A protein surface that mixes greasy side chains with charges of both signs poses a double problem: a binder must shed water to make close contact, yet pays for any charge it buries without a partner. The mostly helical site considered here was such a surface, on the meromycolate extension acyl carrier protein from Alphaproteobacteria.

Target sequence: MTREAIFNDLNEIFADVLDLGDLSLTEATIADDVEEWDSLSHIRLVVSIEQHYGFKFTTAEIEALKSVGDLVDCIQKKTG

Starting nanobody (VHH) sequence: EVQLVESGGGLVQAGGSLRLSCVASGIILEDSINAWYRQPPGNERDWVATIFREFKLYADSVKGRFTVSRDNAKNTLYLQMNSLEPEDTATYYCWDHNKRIWGQGTLVTVSS

The predicted pose of the binder on its target:
């Protein structure tokens, strides 16, 4: 999948899980940039992404996610 | 039929311990997000703890006192509650994210 398509999907998923209307994710976005993105919502985001794309992250992949760019990289690898 | 059934609630004195169980049927807990919530009398339902794979998360008010765990062979979620305080008095509910279902709740009363 293209990075643009993945970003579009993630904007929708994040907005839904975090109950936000005005979130615009970038390659550099990290959890500290988004107040609603905490440890609990992080896990909810992971599950929503897995259900959307039909794959599962490994524990190591989840722990290595630092930014939205890292997340998009991982999704591209697992869907491509 | 998909259901979650909590048990283990009761009356306990402050400083005591209880272990809650949530037995699932019609659903596999192993790969889901499972959580405990509680509803104090006259208040909203509050998050307590979540377990997802190897990750365990706790509300600040229960960190160090409560432990969430899951026995995949028994398809059962647990909440070990230690050093109970009167403020822990509530109906405790288990939750499964995949099916978006609640259990019926089990009442915990902590007396001073």

Every structure and outcome reflected a computed view of the interface, with nothing measured at the bench. Residues were numbered sequentially along each chain, without an antibody numbering scheme. Each step changed the working design, the best nanobody up to that point.

## Step 1: Position 31

Leucine went in place of Asp31 in CDR1, the first binding loop. The starting nanobody could not be placed reliably on the target, so the aspartate's partners were unknown. Computationally, the variant bound less favorably. Its placement was also uncertain, leaving no contacts to explain the decline.

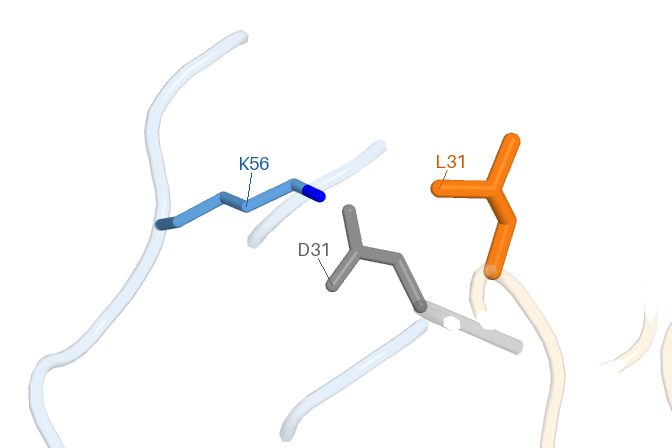
Leucine (orange) in place of Asp31 (gray), with target Lys56 (blue). The close-ups each come from a single predicted structure, whose polar contacts are dashed; only those that persist from model to model count as bonds in the text.

## Step 2: Position 52

Tyrosine was tried in place of Phe52, a CDR2 residue whose partners were likewise unknown. Predicted affinity declined. No trustworthy arrangement emerged to show why the added hydroxyl hurt.

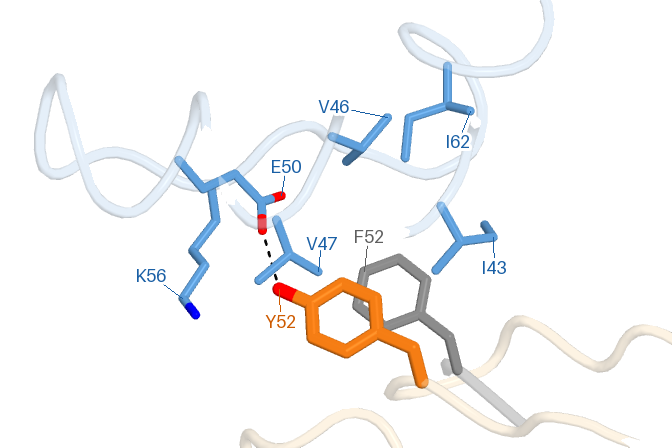
Tyrosine in place of Phe52, with target Ile43, Val46 and Val47.

## Step 3: Position 97

In CDR3, aspartate went in place of His97, which had no assignable contacts. The change was predicted to boost affinity and was kept. The nanobody now took a definite position, with Asp97 forming a salt bridge to target Arg44. Pairing these opposite charges probably helped settle its orientation.

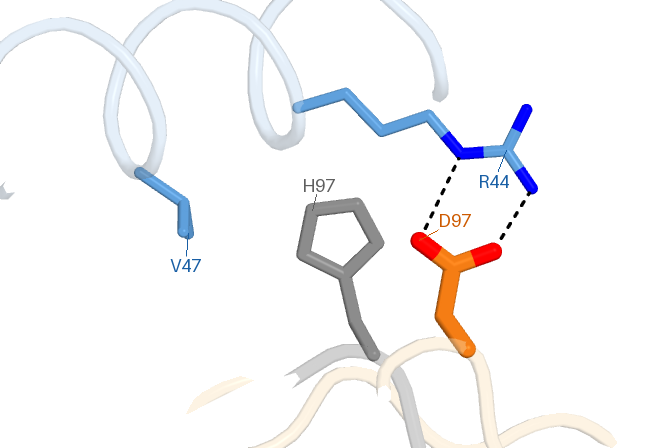
Aspartate in place of His97, with target Arg44 and Val47.

## Step 4: Position 53

Glutamine went in place of Arg53 in CDR2, which had formed a salt bridge with target Glu50 while lying near the similarly charged target Lys56. Against the working design, the modelled hold was far looser. The complex became ill defined, suggesting that attraction to the glutamate had outweighed repulsion from the lysine.

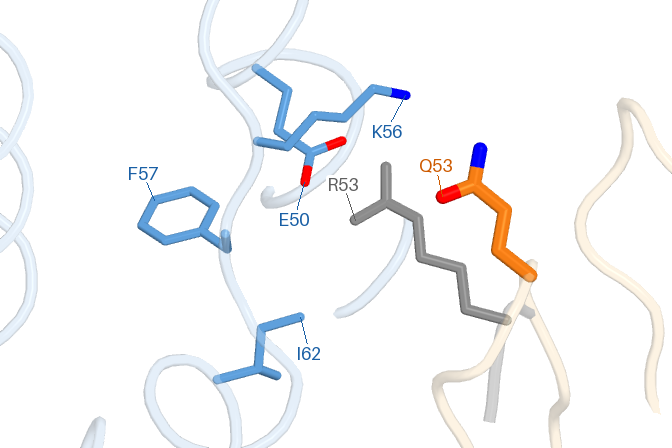
Glutamine in place of Arg53, with target Glu50 and Lys56.

## Step 5: Positions 52 and 55

Isoleucine in place of Phe52 came with tyrosine in place of Phe55. The first ring had rested against target Ile43 and Val47, the second against target Thr59, Ile62 and Glu63. In the calculation, this variant bound less favorably and lacked a dependable placement. Either CDR2 change could have disturbed the fit.

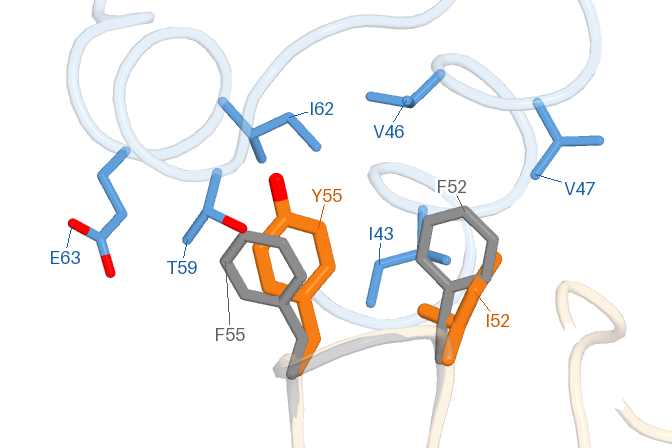
Isoleucine in place of Phe52 and tyrosine in place of Phe55, overlaid on the earlier pose, with target Ile43, Val47 and Ile62.

## Step 6: Position 31

Glutamate went in place of Asp31, which by now formed a salt bridge with target Lys56. Predicted affinity showed no real departure, and aspartate stayed. The longer side chain found no lasting partner, so that bridge probably contributed little, as is common for charge pairs exposed to water.

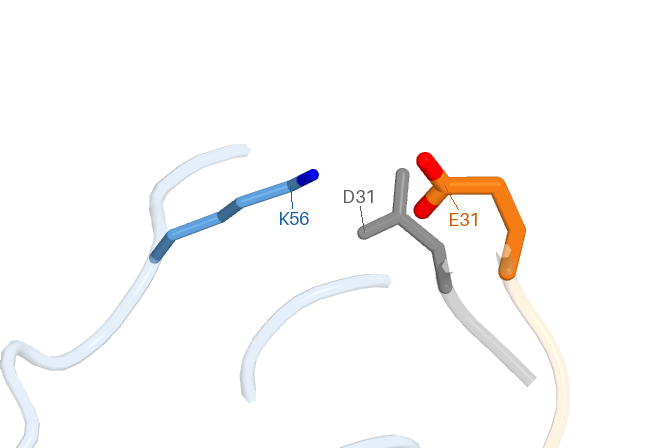
Glutamate in place of Asp31, with target Lys56.

## Step 7: Position 53

Histidine was tried in place of Arg53, the partner of target Glu50. Incorporating it was predicted to reduce affinity sharply, and the binding geometry became uncertain. Shorter and mostly neutral, histidine presumably could not sustain the salt bridge.

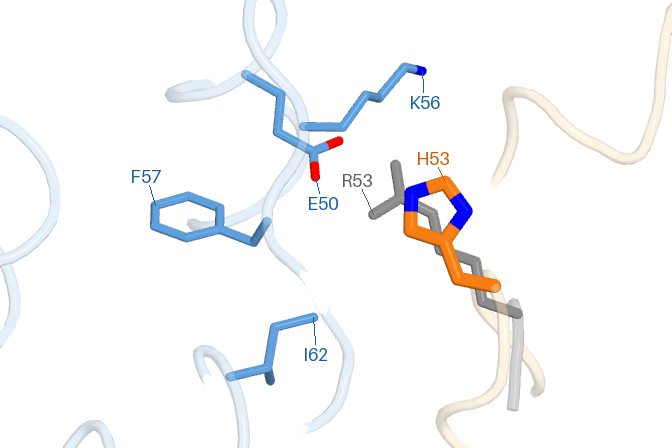
Histidine in place of Arg53, with target Glu50 and Lys56.

## Step 8: Positions 53 and 54

Threonine went in place of Arg53 and tyrosine in place of Glu54. The arginine had paired with target Glu50, while the binder's glutamate had only grazed target Thr59. The computed hold was much looser, with no reliable arrangement. Losing arginine was a plausible cause, although the tyrosine's share could not be separated.

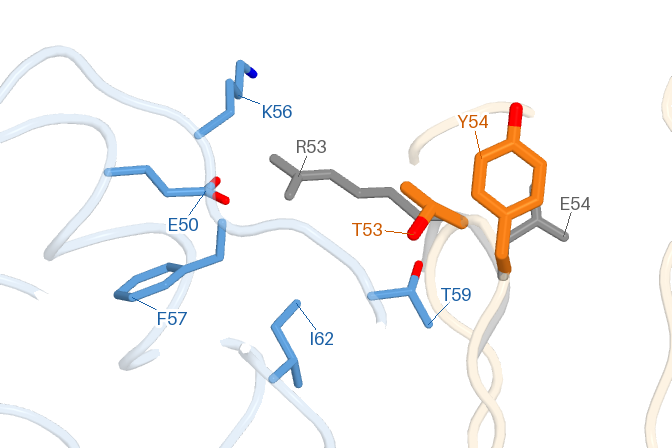
Threonine in place of Arg53 and tyrosine in place of Glu54, with target Glu50, Lys56 and Thr59.

## Step 9: Position 57

Isoleucine went in place of Leu57, a CDR2 residue lying against target Ser39 and Leu40. Computationally, the variant bound comparably, so leucine remained. Isoleucine kept both contacts and also reached target Ile43, a reminder that touching more surface need not bring a gain.

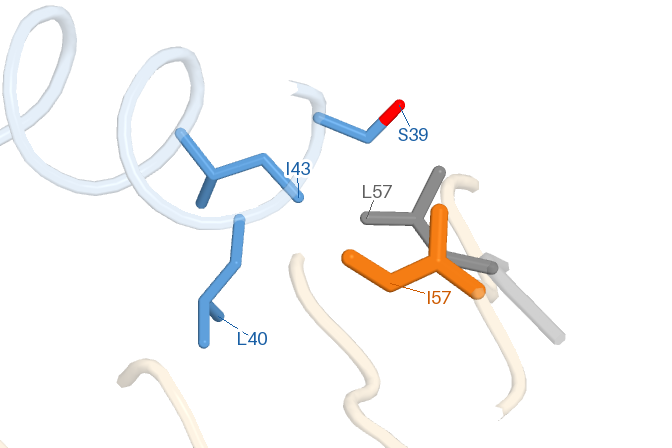
Isoleucine in place of Leu57, with target Ser39, Leu40 and Ile43.

## Step 10: Position 53

Lysine was tried in place of Arg53, opposite target Glu50. Predicted affinity declined, though less steeply than with the earlier replacements, and the placement became unreliable. Positive charge apparently did part of the job, while arginine's reach and flat, hydrogen-bonding guanidinium group may have done the rest.

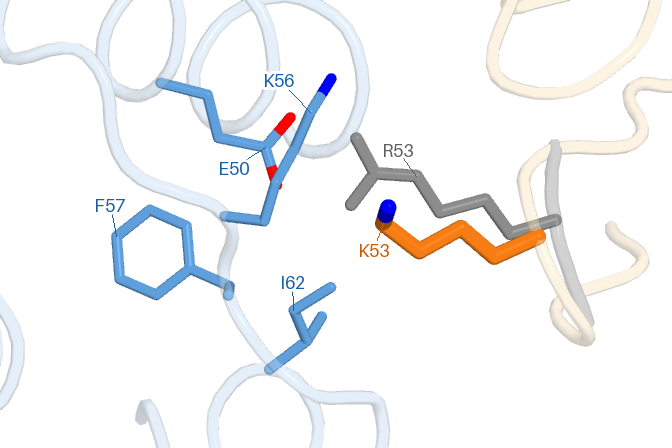
Lysine in place of Arg53, with target Glu50, Lys56 and Phe57.

## Step 11: Position 53

Tyrosine went in place of Arg53, beside target Glu50 and Lys56. This change was computed to reduce affinity greatly, and no well-defined complex remained. Bulk and a hydroxyl seemed to be poor substitutes for a charge pair.

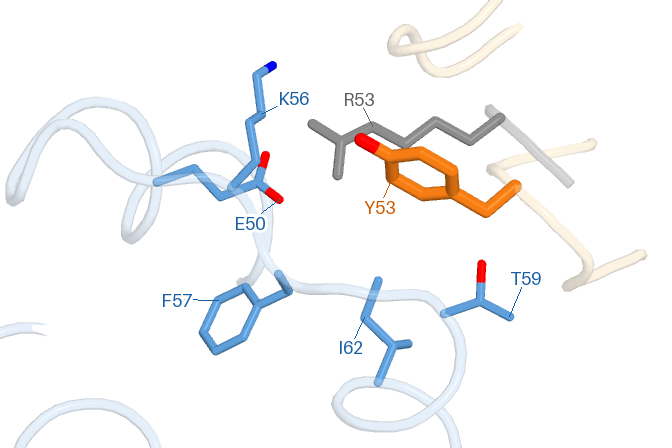
Tyrosine in place of Arg53, with target Glu50, Lys56 and Phe57.

## Step 12: Position 57

Glycine in place of Leu57 removed the side chain touching target Ser39 and Leu40. The modelled hold was neither firmer nor looser, and leucine stayed.

Glycine made no persistent contact. Elsewhere, binder Trp47, Phe52 and Glu54 gained packing against target Ser39, Ile62 and Thr59, respectively, while binder Thr50 left target Leu40 and binder Phe55 left target Thr59. Either the leucine mattered little or these shifts compensated.

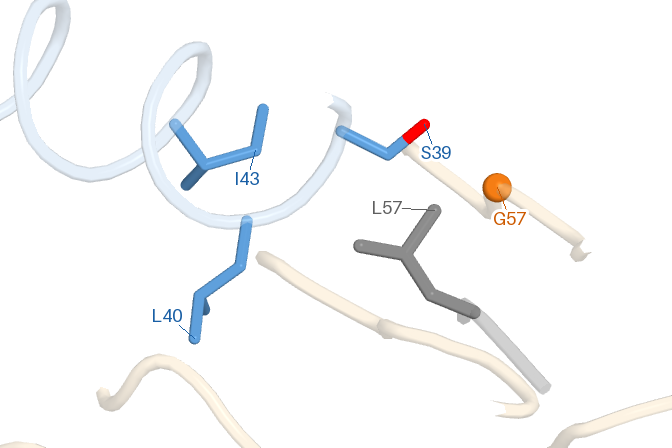
Glycine in place of Leu57, with target Ser39, Leu40 and Ile43.

## Step 13: Position 97

Proline went in place of Asp97, the salt-bridge partner of target Arg44. In the prediction, this nanobody bound less favorably and could no longer be positioned with confidence. That fitted a useful role for the negative charge, although proline may also have distorted the loop.

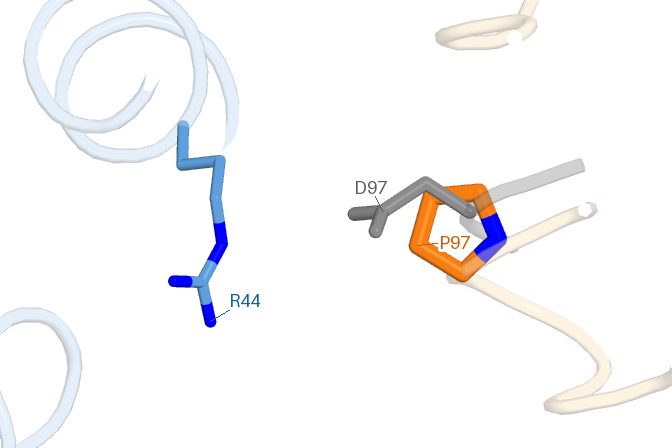
Proline in place of Asp97, with target Arg44.

## Step 14: Positions 33 and 55

Aspartate in place of Ile33 in CDR1 accompanied leucine in place of Phe55. The isoleucine had contacted target Ile43, Arg44 and Val47, and the ring target Thr59, Ile62 and Glu63. Predicted affinity fell, and the arrangement became doubtful. Pressing a charge against nonpolar residues may have been costly, but so may losing the ring.

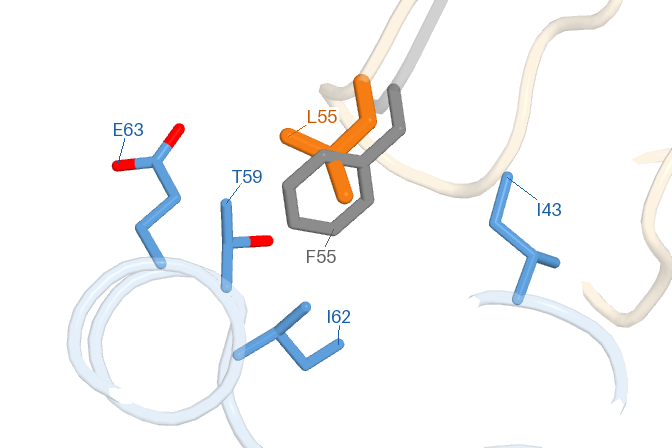
Leucine in place of Phe55, with target Ile43, Thr59, Ile62 and Glu63.

## Step 15: Position 52

Leucine went in place of Phe52, which sat against target Ile43 and Val47. The change was predicted to raise affinity and joined Asp97 in the working design.

Leucine kept both contacts. Binder Trp47, in the framework, now met target Ser39, binder Arg100 approached target Arg44, and binder Thr50 lost touch with target Leu40. These shifts offered no clear explanation, though the smaller side chain may simply have fitted better than a ring.

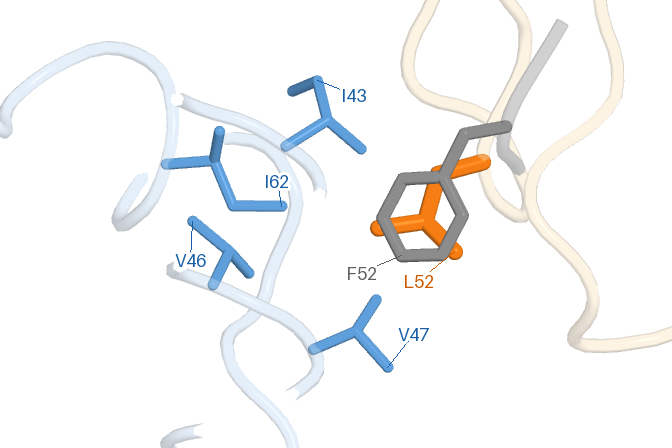
Leucine in place of Phe52, with target Ile43, Val46 and Val47.

## Step 16: Position 50

Isoleucine went in place of Thr50, a CDR2 residue now without a consistent target contact. Against the working design, the predicted hold was far firmer, and the change was carried forward. Ile50 nestled against target Ser39 and Leu40. Trading a hydroxyl for an ethyl group probably filled space and covered the target's leucine with a matching nonpolar surface.

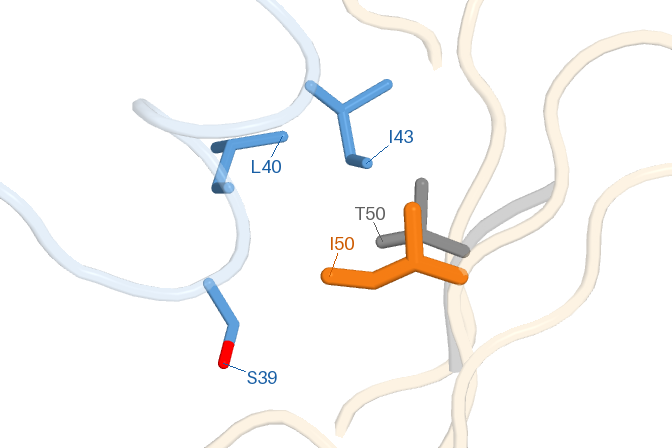
Isoleucine in place of Thr50, with target Ser39, Leu40 and Ile43.

## Step 17: Position 33

Alanine was tried in place of Ile33, which lay across target Ile43, Arg44 and Val47. Computationally, the variant bound far less favorably. Alanine merely brushed target Ile43, suggesting that this position needed enough hydrophobic bulk to span the patch.

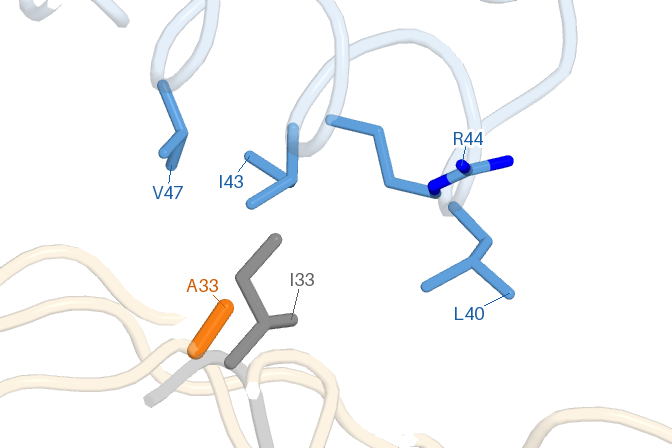
Alanine in place of Ile33, with target Ile43, Arg44 and Val47.

## Step 18: Positions 55 and 57

Tyrosine went in place of Phe55 and valine in place of Leu57. The ring had touched target Ile43, Thr59, Ile62 and Glu63, and the leucine target Ser39. Predicted affinity improved, and both changes were kept.

Tyr55 retained the ring's partners, while Val57 only skimmed target Ser39 and Ile43. The contacts did not explain the gain, and neither change could be credited alone. The same tyrosine had been part of a decline in step 5, so its companion change or the surrounding design apparently mattered.

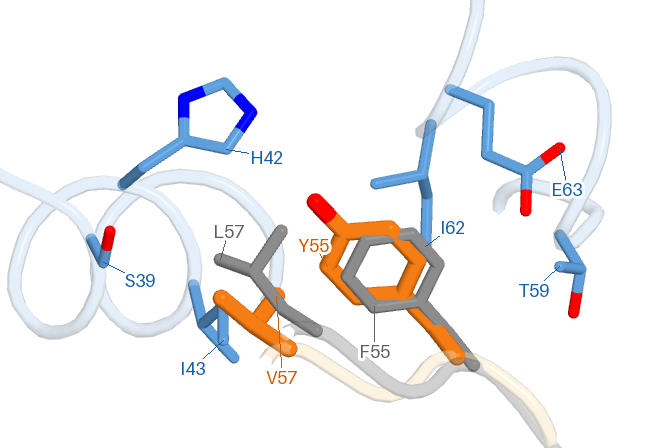
Tyrosine in place of Phe55 and valine in place of Leu57, with target Ser39, Ile43, Thr59, Ile62 and Glu63.

## Step 19: Position 100

Lysine went in place of Arg100 in CDR3, near the positive charge of target Arg44. The change was predicted to leave affinity essentially unaltered, so arginine stayed. Lysine sat by the same residue, presumably preserving any repulsion.

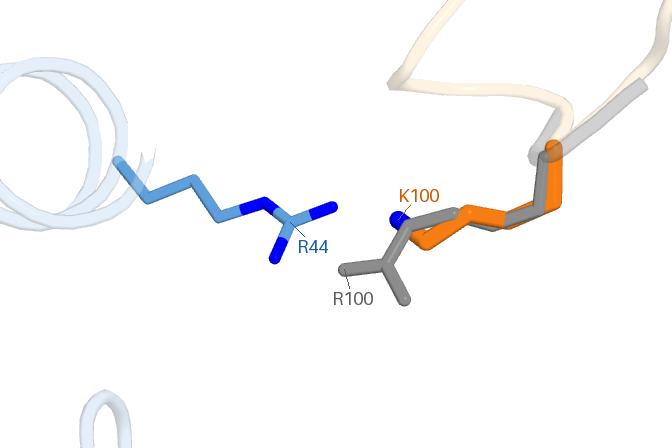
Lysine in place of Arg100, with target Arg44.

## What the predictions favored

The best design came from step 18 and was predicted to bind far better than the start, with a confidently modelled interface. It carried isoleucine in place of Thr50, leucine in place of Phe52, tyrosine in place of Phe55, valine in place of Leu57 and aspartate in place of His97.

Final nanobody sequence: EVQLVESGGGLVQAGGSLRLSCVASGIILEDSINAWYRQPPGNERDWVAIILREYKVYADSVKGRFTVSRDNAKNTLYLQMNSLEPEDTATYYCWDDNKRIWGQGTLVTVSS

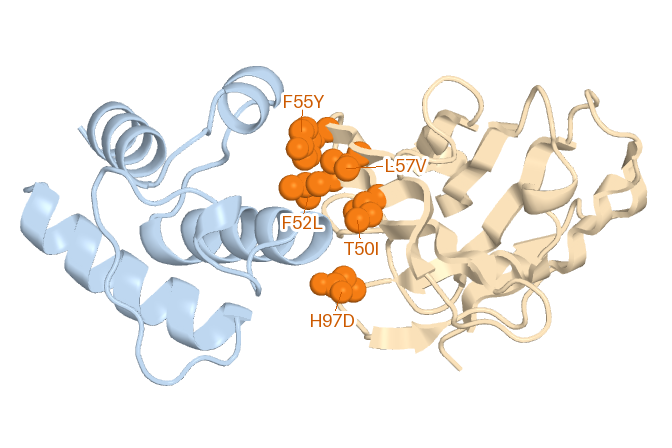
The final complex, with the target pale blue, the binder pale orange and the changed side chains as orange spheres.

The predictions favored a hydrophobic center flanked by matched charges. Binder Ile33, Ile50 and Leu52 supplied substantial aliphatic side chains against the target helix bearing Leu40, Ile43 and Val47, and an aromatic ring at binder position 55 extended the cover toward target Ile62. On one flank, the preference was for aspartate at binder position 97, facing target Arg44. On the other it was specifically for arginine at position 53, which in the final model paired with target Glu50, lay against target Lys56 and hydrogen-bonded to the backbone of target Phe57.

Binder position 57 tolerated different sizes, and positions 31 and 100 accepted replacements of the same charge. The predictions argued against replacing binder Arg53, giving up the acid at 97, shrinking the side chain at 33, or leaving a small polar residue at 50 or an aromatic ring at 52.